The target is an alkyl sulfatase C-terminal domain-containing protein from a Euryarchaeota archaeon.

Target sequence: MEIGEELRRTIEKFVGEVNNNERVQKLIRKWSSVVNIWGRDIDEGYILEVQNGKVISVRKAASKDDATVKVIGDTATLIRMFNGKEKIAHLYLDGVIETYGSERDQIVLDAIARLLWS

Starting minibinder: GYYEKLLKLVEEWEKEAYKSPDPLIILLFLANDKIEIGVAMKDDKLIEDTLNSANEFKNGVIDTPDADEAIEILDQIIEKAQ

Folding the sequences together gives this model.
């Protein structure tokens, strides 16, 4: 399987978990954002459109800049992160991923991860 | 070192979380991080200050919709502080 397809499947699985987990939904019910998850090693990424806590759309990003809120990293790293194998804060602090556009969105994604995988 | 950088990030995230309409659970997750950092750095003042803040939150969440979840996280924080 191509690593880009694995990223897509990982992101769609994460979205399903977000949309169907009651604790996550309670936490993020007022959260709206458009987030580009971008694999810099393959120049490929996916846009999550979130409205009032629900991810209503997942689409392939047209470019790294297709949203102002971005999470950028090597695709293998992003796959591990969105499967709960890596902590977002640690990856950010070590410079393994880069995040842009909204510190609040980083905080919310980290909190989602804690509810899903801790 | 690493823990000093992590503490700085956690403190930045605390400031940003207070701008949110529902900051409590996020703030408790960050308090849990501060206990872990304090233990790793052997910083008794950080641990004590974090516990005091967490206990103030616990007193404030009684009779709120988030009480059960908040108390669960607070009990983990207190346990780690030993």
């Amino acid at each position: 399987m191509e690593i880009g397809e694995e990223l897509r499947r990982t992101i769609e699985k994460f979205v399903g978990e977000v949309n169907n987990n009651e604790r996550v939904q309670k936490l993020i019910r007022k959260w709206s954002s458009v987030v580009n998850i971008w694999g810099r090693d393959i120049d490929e990424g996916y846009i999550l459109e979130v409205q009032n806590g629900k991810v209503i759309s997942v689409r392939k990003a047209a470019s790294k800049d297709d949203a102002t809120v971005k999470v950028i990293g090597d695709t293998a790293t992003l796959i591990r992160m969105f499967n709960g194998k890596e902590k977002i804060a640690h990856l950010y602090l070590d410079g393994v991923i880069e995040t842009y556009g909204s510190e609040r969105d980083q905080i919310v994604l980290d909190a989602i991860a804690r509810l899903l995988w801790s | 070192g690493y823990y000093e950088k992590l503490l700085k990030l956690v403190e930045e995230w605390e400031k940003e979380a207070y701008k949110s309409p529902d900051p409590l659970i996020i703030l408790l997750f960050l308090a849990n991080d501060k206990i872990e950092i304090g233990v790793a750095m052997k910083d008794d003042k950080l641990i004590e200050d974090t516990l005091n803040s967490a206990n103030e939150f616990k007193n404030g969440v009684i009779d709120t919709p988030d009480a059960d979840e908040a108390i669960e996280i607070l009990d983990q924080i207190i346990e780690k502080a030993q």

All structures and binding changes here are computed predictions, and none has been measured in the lab.

The predicted affinity conferred by F29D trails far behind that of the starting design. In the binder's second helix, F29 lies against the target's A111, R114 and L115 and makes a backbone hydrogen bond to R114. With aspartate there, no reliable binding pose emerges, plausibly because a short, charged side chain cannot cover that largely nonpolar patch.

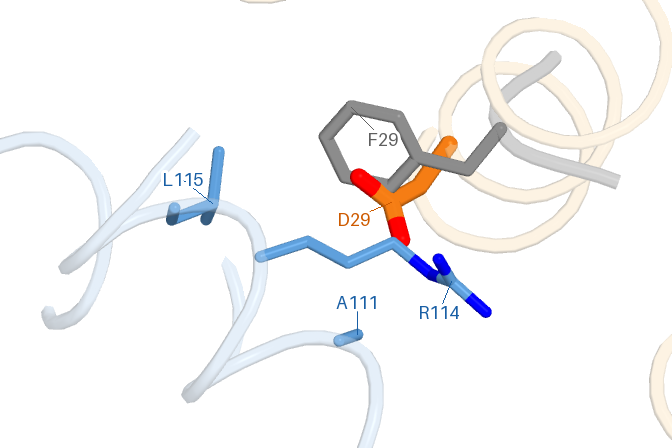
F29D beside target A111, R114 and L115, with the old side chain gray, the new one orange and the target's residues blue. Only one of the repeated predictions is pictured each time, with dashes for its possible hydrogen bonds; only those that persist from model to model count as bonds in the text.

Modify the starting binder through W13Y, and its predicted affinity falls steeply. W13, in the first helix, spans the target's A89, E103, I107 and D110, whereas tyrosine reaches only I107. Being aromatic is apparently not enough, and the breadth of the indole ring seems to matter. The starting design remains the current lead.

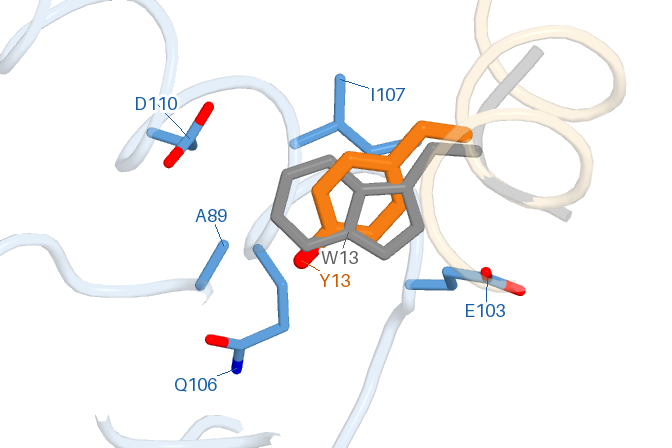
W13Y with target A89, E103, Q106, I107 and D110.

Once S20M is made, the binder is expected to grip the target more tightly. The loop serine only grazes the target's R104, while methionine is long enough to rest against it, probably along the arginine's hydrocarbon stem. Binder E16 also gains a salt bridge to R104 and binder I26 meets target L27, although W13 loses target A89. This variant becomes the current lead.

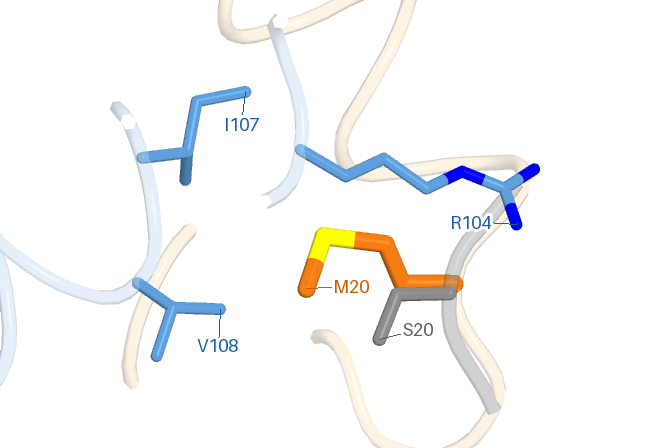
S20M with target R104, I107 and V108.

Introduce E16W and I25Y, and what you get is a large decline in predicted binding. Tryptophan at 16, in the first helix, removes a negative charge near target E103 but gives up the salt bridge to R104. In the second helix, I25 had rested on target L27, and tyrosine merely brushes R23. Either loss could be responsible, and neither mutation is kept.

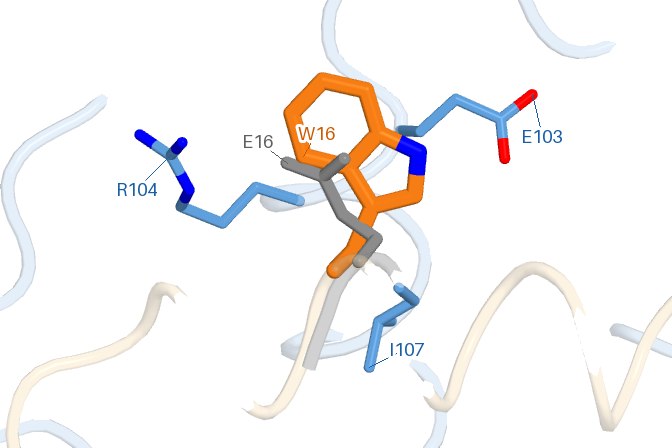
E16W with target E103, R104 and I107.

Carrying W13I and D22G, the binder is predicted to underperform the current lead by a wide margin. Isoleucine still touches target I107 and D110 but no longer E103, and glycine strips the loop of its salt bridges to target R29 and K30. The pose shifts as well. The result fits a need for a large ring at 13, though the glycine could share the blame.

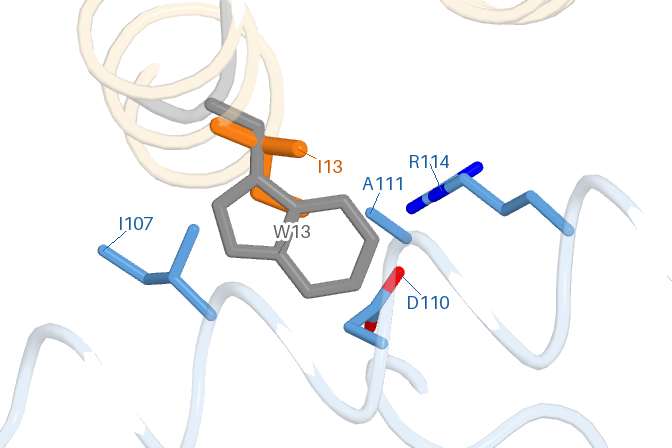
W13I with target I107, D110, A111 and R114, the old binder overlaid on the new pose.

For K19V with E72M, predicted binding is about steady. Position 19, in the first helix, skims target R104 as either lysine or valine. Methionine at 72, in the fourth helix, forfeits a salt bridge to target R23, while binder M20 picks up target I107. These changes may offset each other or may simply matter little, and the current lead stands.

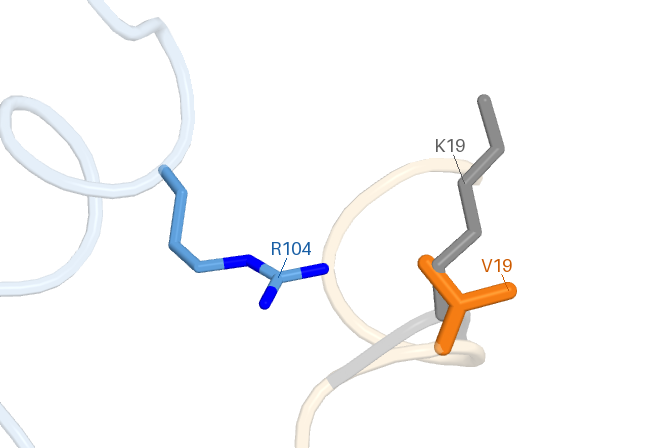
K19V with target R104.

The computed affinity conferred by F29D, this time on top of S20M, is far below that of the current lead. Aspartate does form a salt bridge with target R114, but the ring's packing against A111, R114 and L115 is gone. The binder shifts, and its W13 and M20 lose target E103 and R104, respectively. A charge pair looks like a poor substitute for nonpolar coverage here.

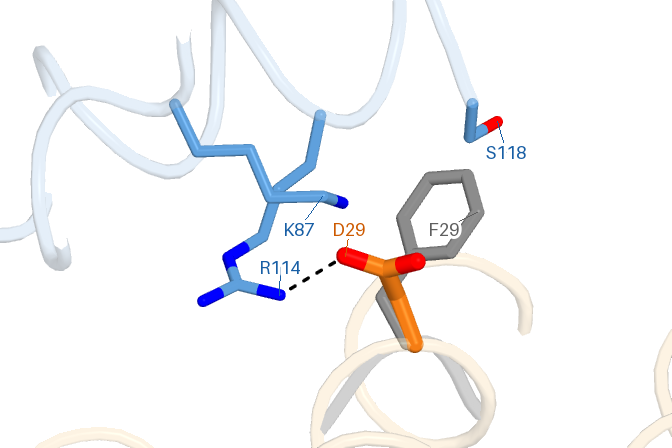
F29D with target K87, R114 and S118, the old binder overlaid on the new pose.

When the binder is modified through K19E and D33W, its modelled affinity drops sharply. D33, in the second helix, had a salt bridge to target R114; tryptophan instead leans on A111 and R114, with the binder in a different pose. Position 19, its charge reversed, now sits loosely by target R29. Losing the salt bridge is a plausible cause, but the two mutations cannot be separated, and both are dropped.

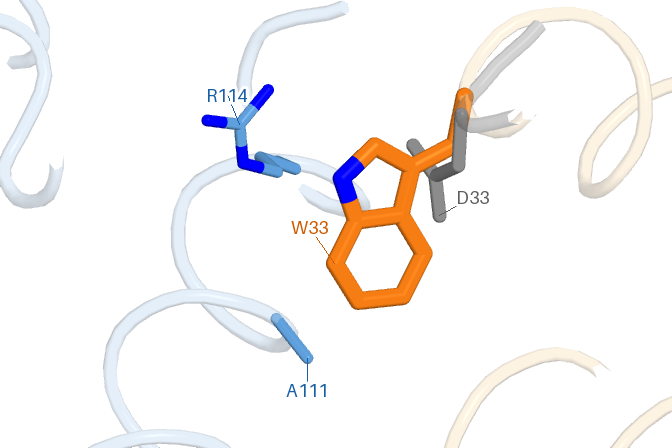
D33W with target A111 and R114, the old binder overlaid on the new pose.

Once A17V and L30E are made, the binder is predicted to hold on about as tightly as the current lead. Valine in the first helix makes fuller contact with target I107, but binder I26 loses its own contact there. Glutamate at 30, in the second helix, trades a faint touch on target R114 for a place near the like-charged D110. Any packing gain may be cancelled out, and the pair is not carried forward.

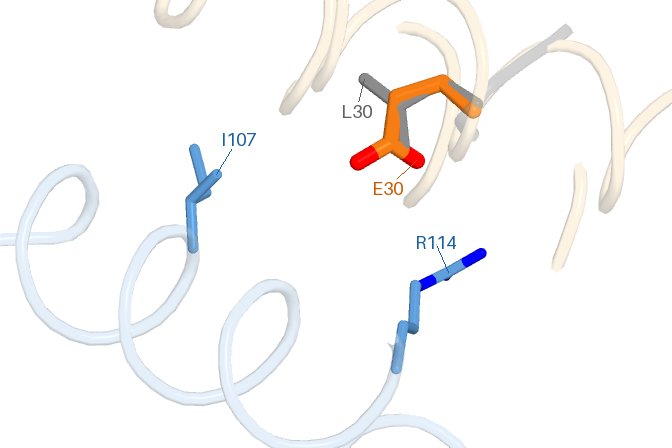
L30E with target I107 and R114.

Introduce Y2F and you get no real shift in predicted binding. At the start of the first helix, phenylalanine preserves the packing against target H90 and L93 but lacks the hydroxyl for a hydrogen bond to H90. That bond therefore seems to contribute little. The current lead keeps its tyrosine.

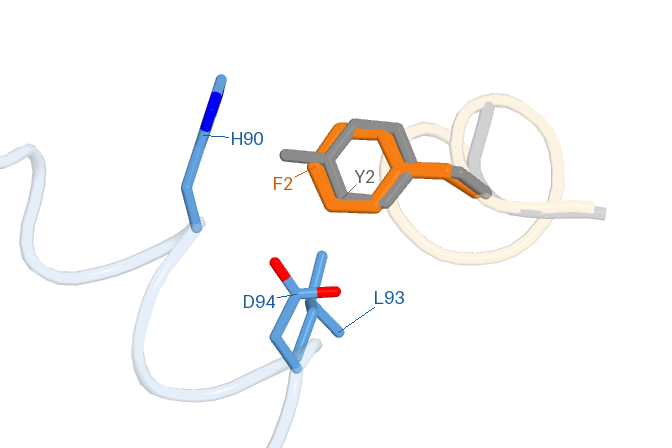
Y2F with target H90, L93 and D94.

The variant carrying K19S roughly matches the current lead in predicted binding. Where lysine hardly met target R104, serine hydrogen bonds to it, including through the backbone, and binder M20 gains target I107. The contacts do not explain why this brings no benefit, and the mutation is set aside.

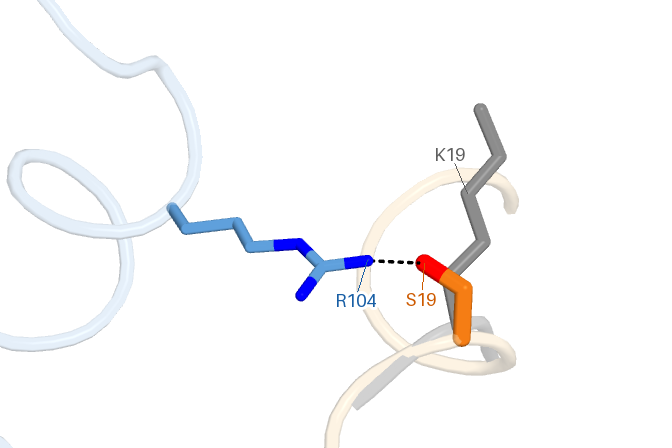
K19S with target R104.

For K19Y with D66Q, predicted binding is higher. Y19 makes a backbone hydrogen bond to target R104, and binder M20 again reaches target I107. In the fourth helix, Q66 lies against target K26 in place of the old salt bridge, and binder E69 takes over the pairing with that lysine. Serine at 19 produced similar contacts without a gain, so the tyrosine itself or the rearrangement around K26 may be what helps. Both mutations join the current lead.

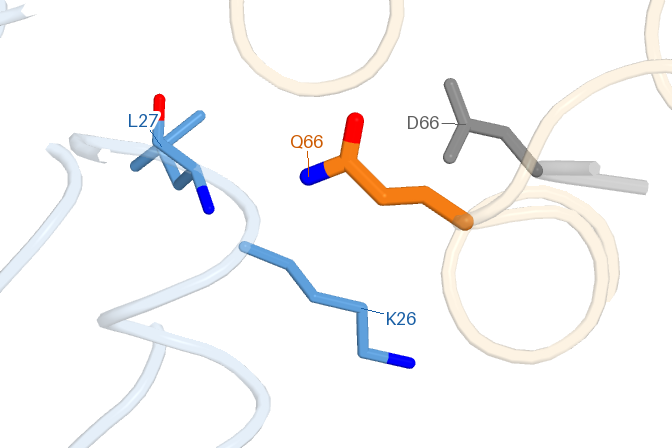
D66Q with target K26 and L27.

The predicted affinity conferred by L9F and D22N exceeds that of the current lead. In the first helix, phenylalanine retains leucine's contacts with target Y92 and L93 and extends to A89, which suggests a better fit to this hydrophobic patch. N22 gives up the loop's salt bridges to target R29 and K30 and only grazes K26 and L27. Meanwhile, binder L6 replaces Y2 against target H90, and binder P65 gains a backbone hydrogen bond to target K26. Neither mutation can be credited alone, and both are carried forward.

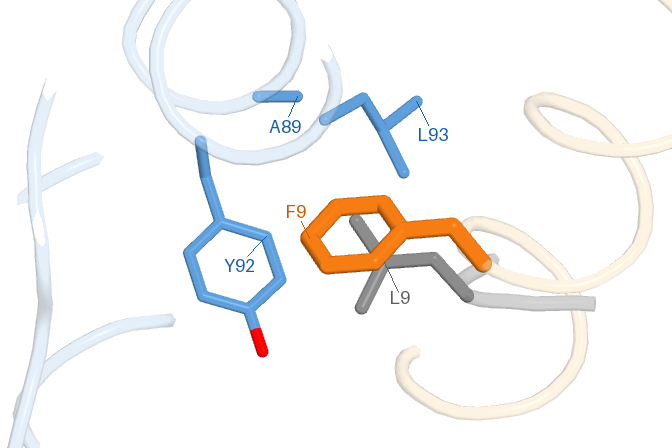
L9F with target A89, Y92 and L93.

Modify the binder through Y2F and E72Q, and its predicted affinity falls. Phenylalanine settles onto target H90 and L93, where tyrosine had become only loosely engaged. Neutral Q72, however, loses the salt bridge to target R23, and the bond from binder P65 to target K26 disappears. Since Y2F alone was neutral earlier, E72Q is a suspect, but the variant with E72M lost the same bridge without a net cost, so context probably matters. The current lead is unchanged.

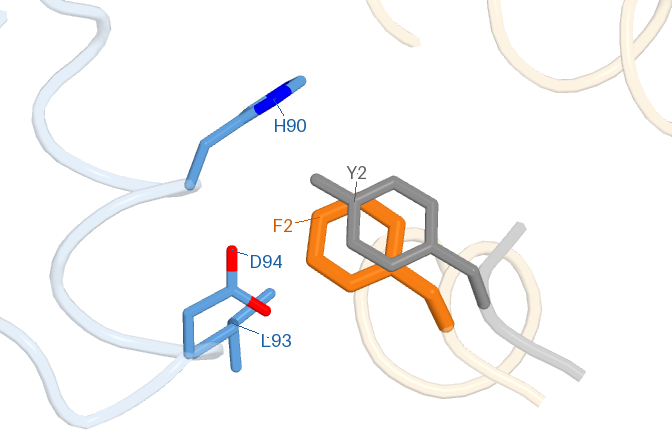
Y2F with target H90, L93 and D94.

Once E69M and I71T are made, the binder is expected to grip more loosely than the current lead. Both sit in the fourth helix. Methionine touches target R23 and L115 but cannot reproduce glutamate's salt bridges to R23 and K26, and binder P65 again loses its hydrogen bond. Lost charge pairing is a reasonable explanation. Position 71 has no lasting target contact either way, though threonine could affect the helix itself. Neither mutation is retained.

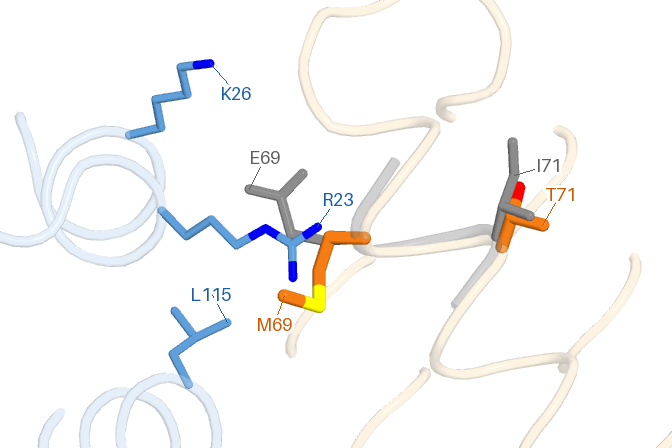
E69M and I71T with target R23, K26 and L115.

Introduce Y2K and N22W, and the prediction is a decline in binding. Lysine loses tyrosine's light contact with target H90 and D94. Tryptophan in the loop lies against target L27, K30 and W31 and hydrogen bonds to the L27 backbone, while binder I26 loses its hold on L27. The new ring may displace useful packing, but the contacts give no clear explanation, and this pair is dropped too.

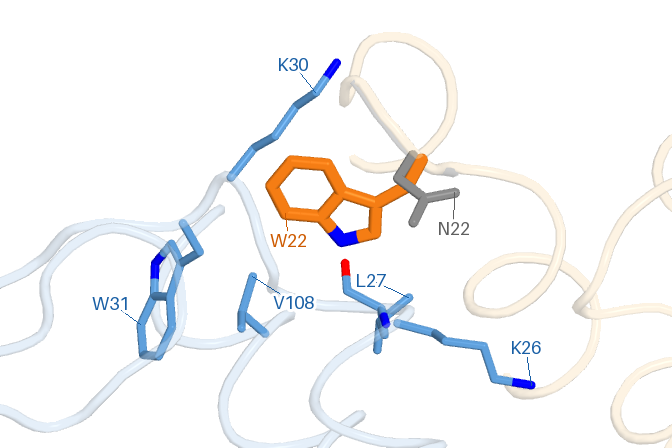
N22W with target K26, L27, K30, W31 and V108.

The best design overall carries L9F, K19Y, S20M, D22N and D66Q. It is predicted to bind far better than the starting design, with a confidently modelled interface.

Final sequence: GYYEKLLKFVEEWEKEAYYMPNPLIILLFLANDKIEIGVAMKDDKLIEDTLNSANEFKNGVIDTPQADEAIEILDQIIEKAQ

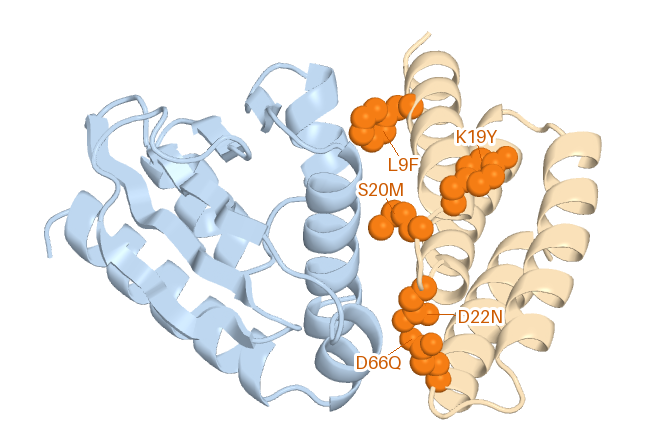
The final complex, with the target pale blue, the binder pale orange and the side chains that differ from the start as orange spheres.

For this target, the predictions favor large nonpolar side chains laid across its helices. The clearest cases are binder W13, over target E103, Q106, I107 and D110, and binder F29, against target R114 and L115. Methionine is preferred to serine at binder position 20, beside target R104, and is the only improvement isolated by a single mutation. In the best design, binder L6 and F9 cover the target patch of A89, H90, Y92 and L93, while binder I26 bridges target L27 and I107.

Around that core, the predictions favor acidic binder residues facing the target's basic ones: E16 with R104, D33 with R114, E69 with R23 and K26, and less certainly E72 with R23. That evidence comes from paired mutations, and not every salt bridge is needed, since the best design has neutral amides at binder positions 22 and 66. Binder position 19 accepts several side chains, with tyrosine in the best combination.

The changes to avoid are shrinking W13 and putting aspartate in place of F29. Variants that trade the acids at 16, 33 or 69 for bulky nonpolar residues are also disfavored, and extra contacts at positions such as 19 or 22 do not guarantee better predicted binding.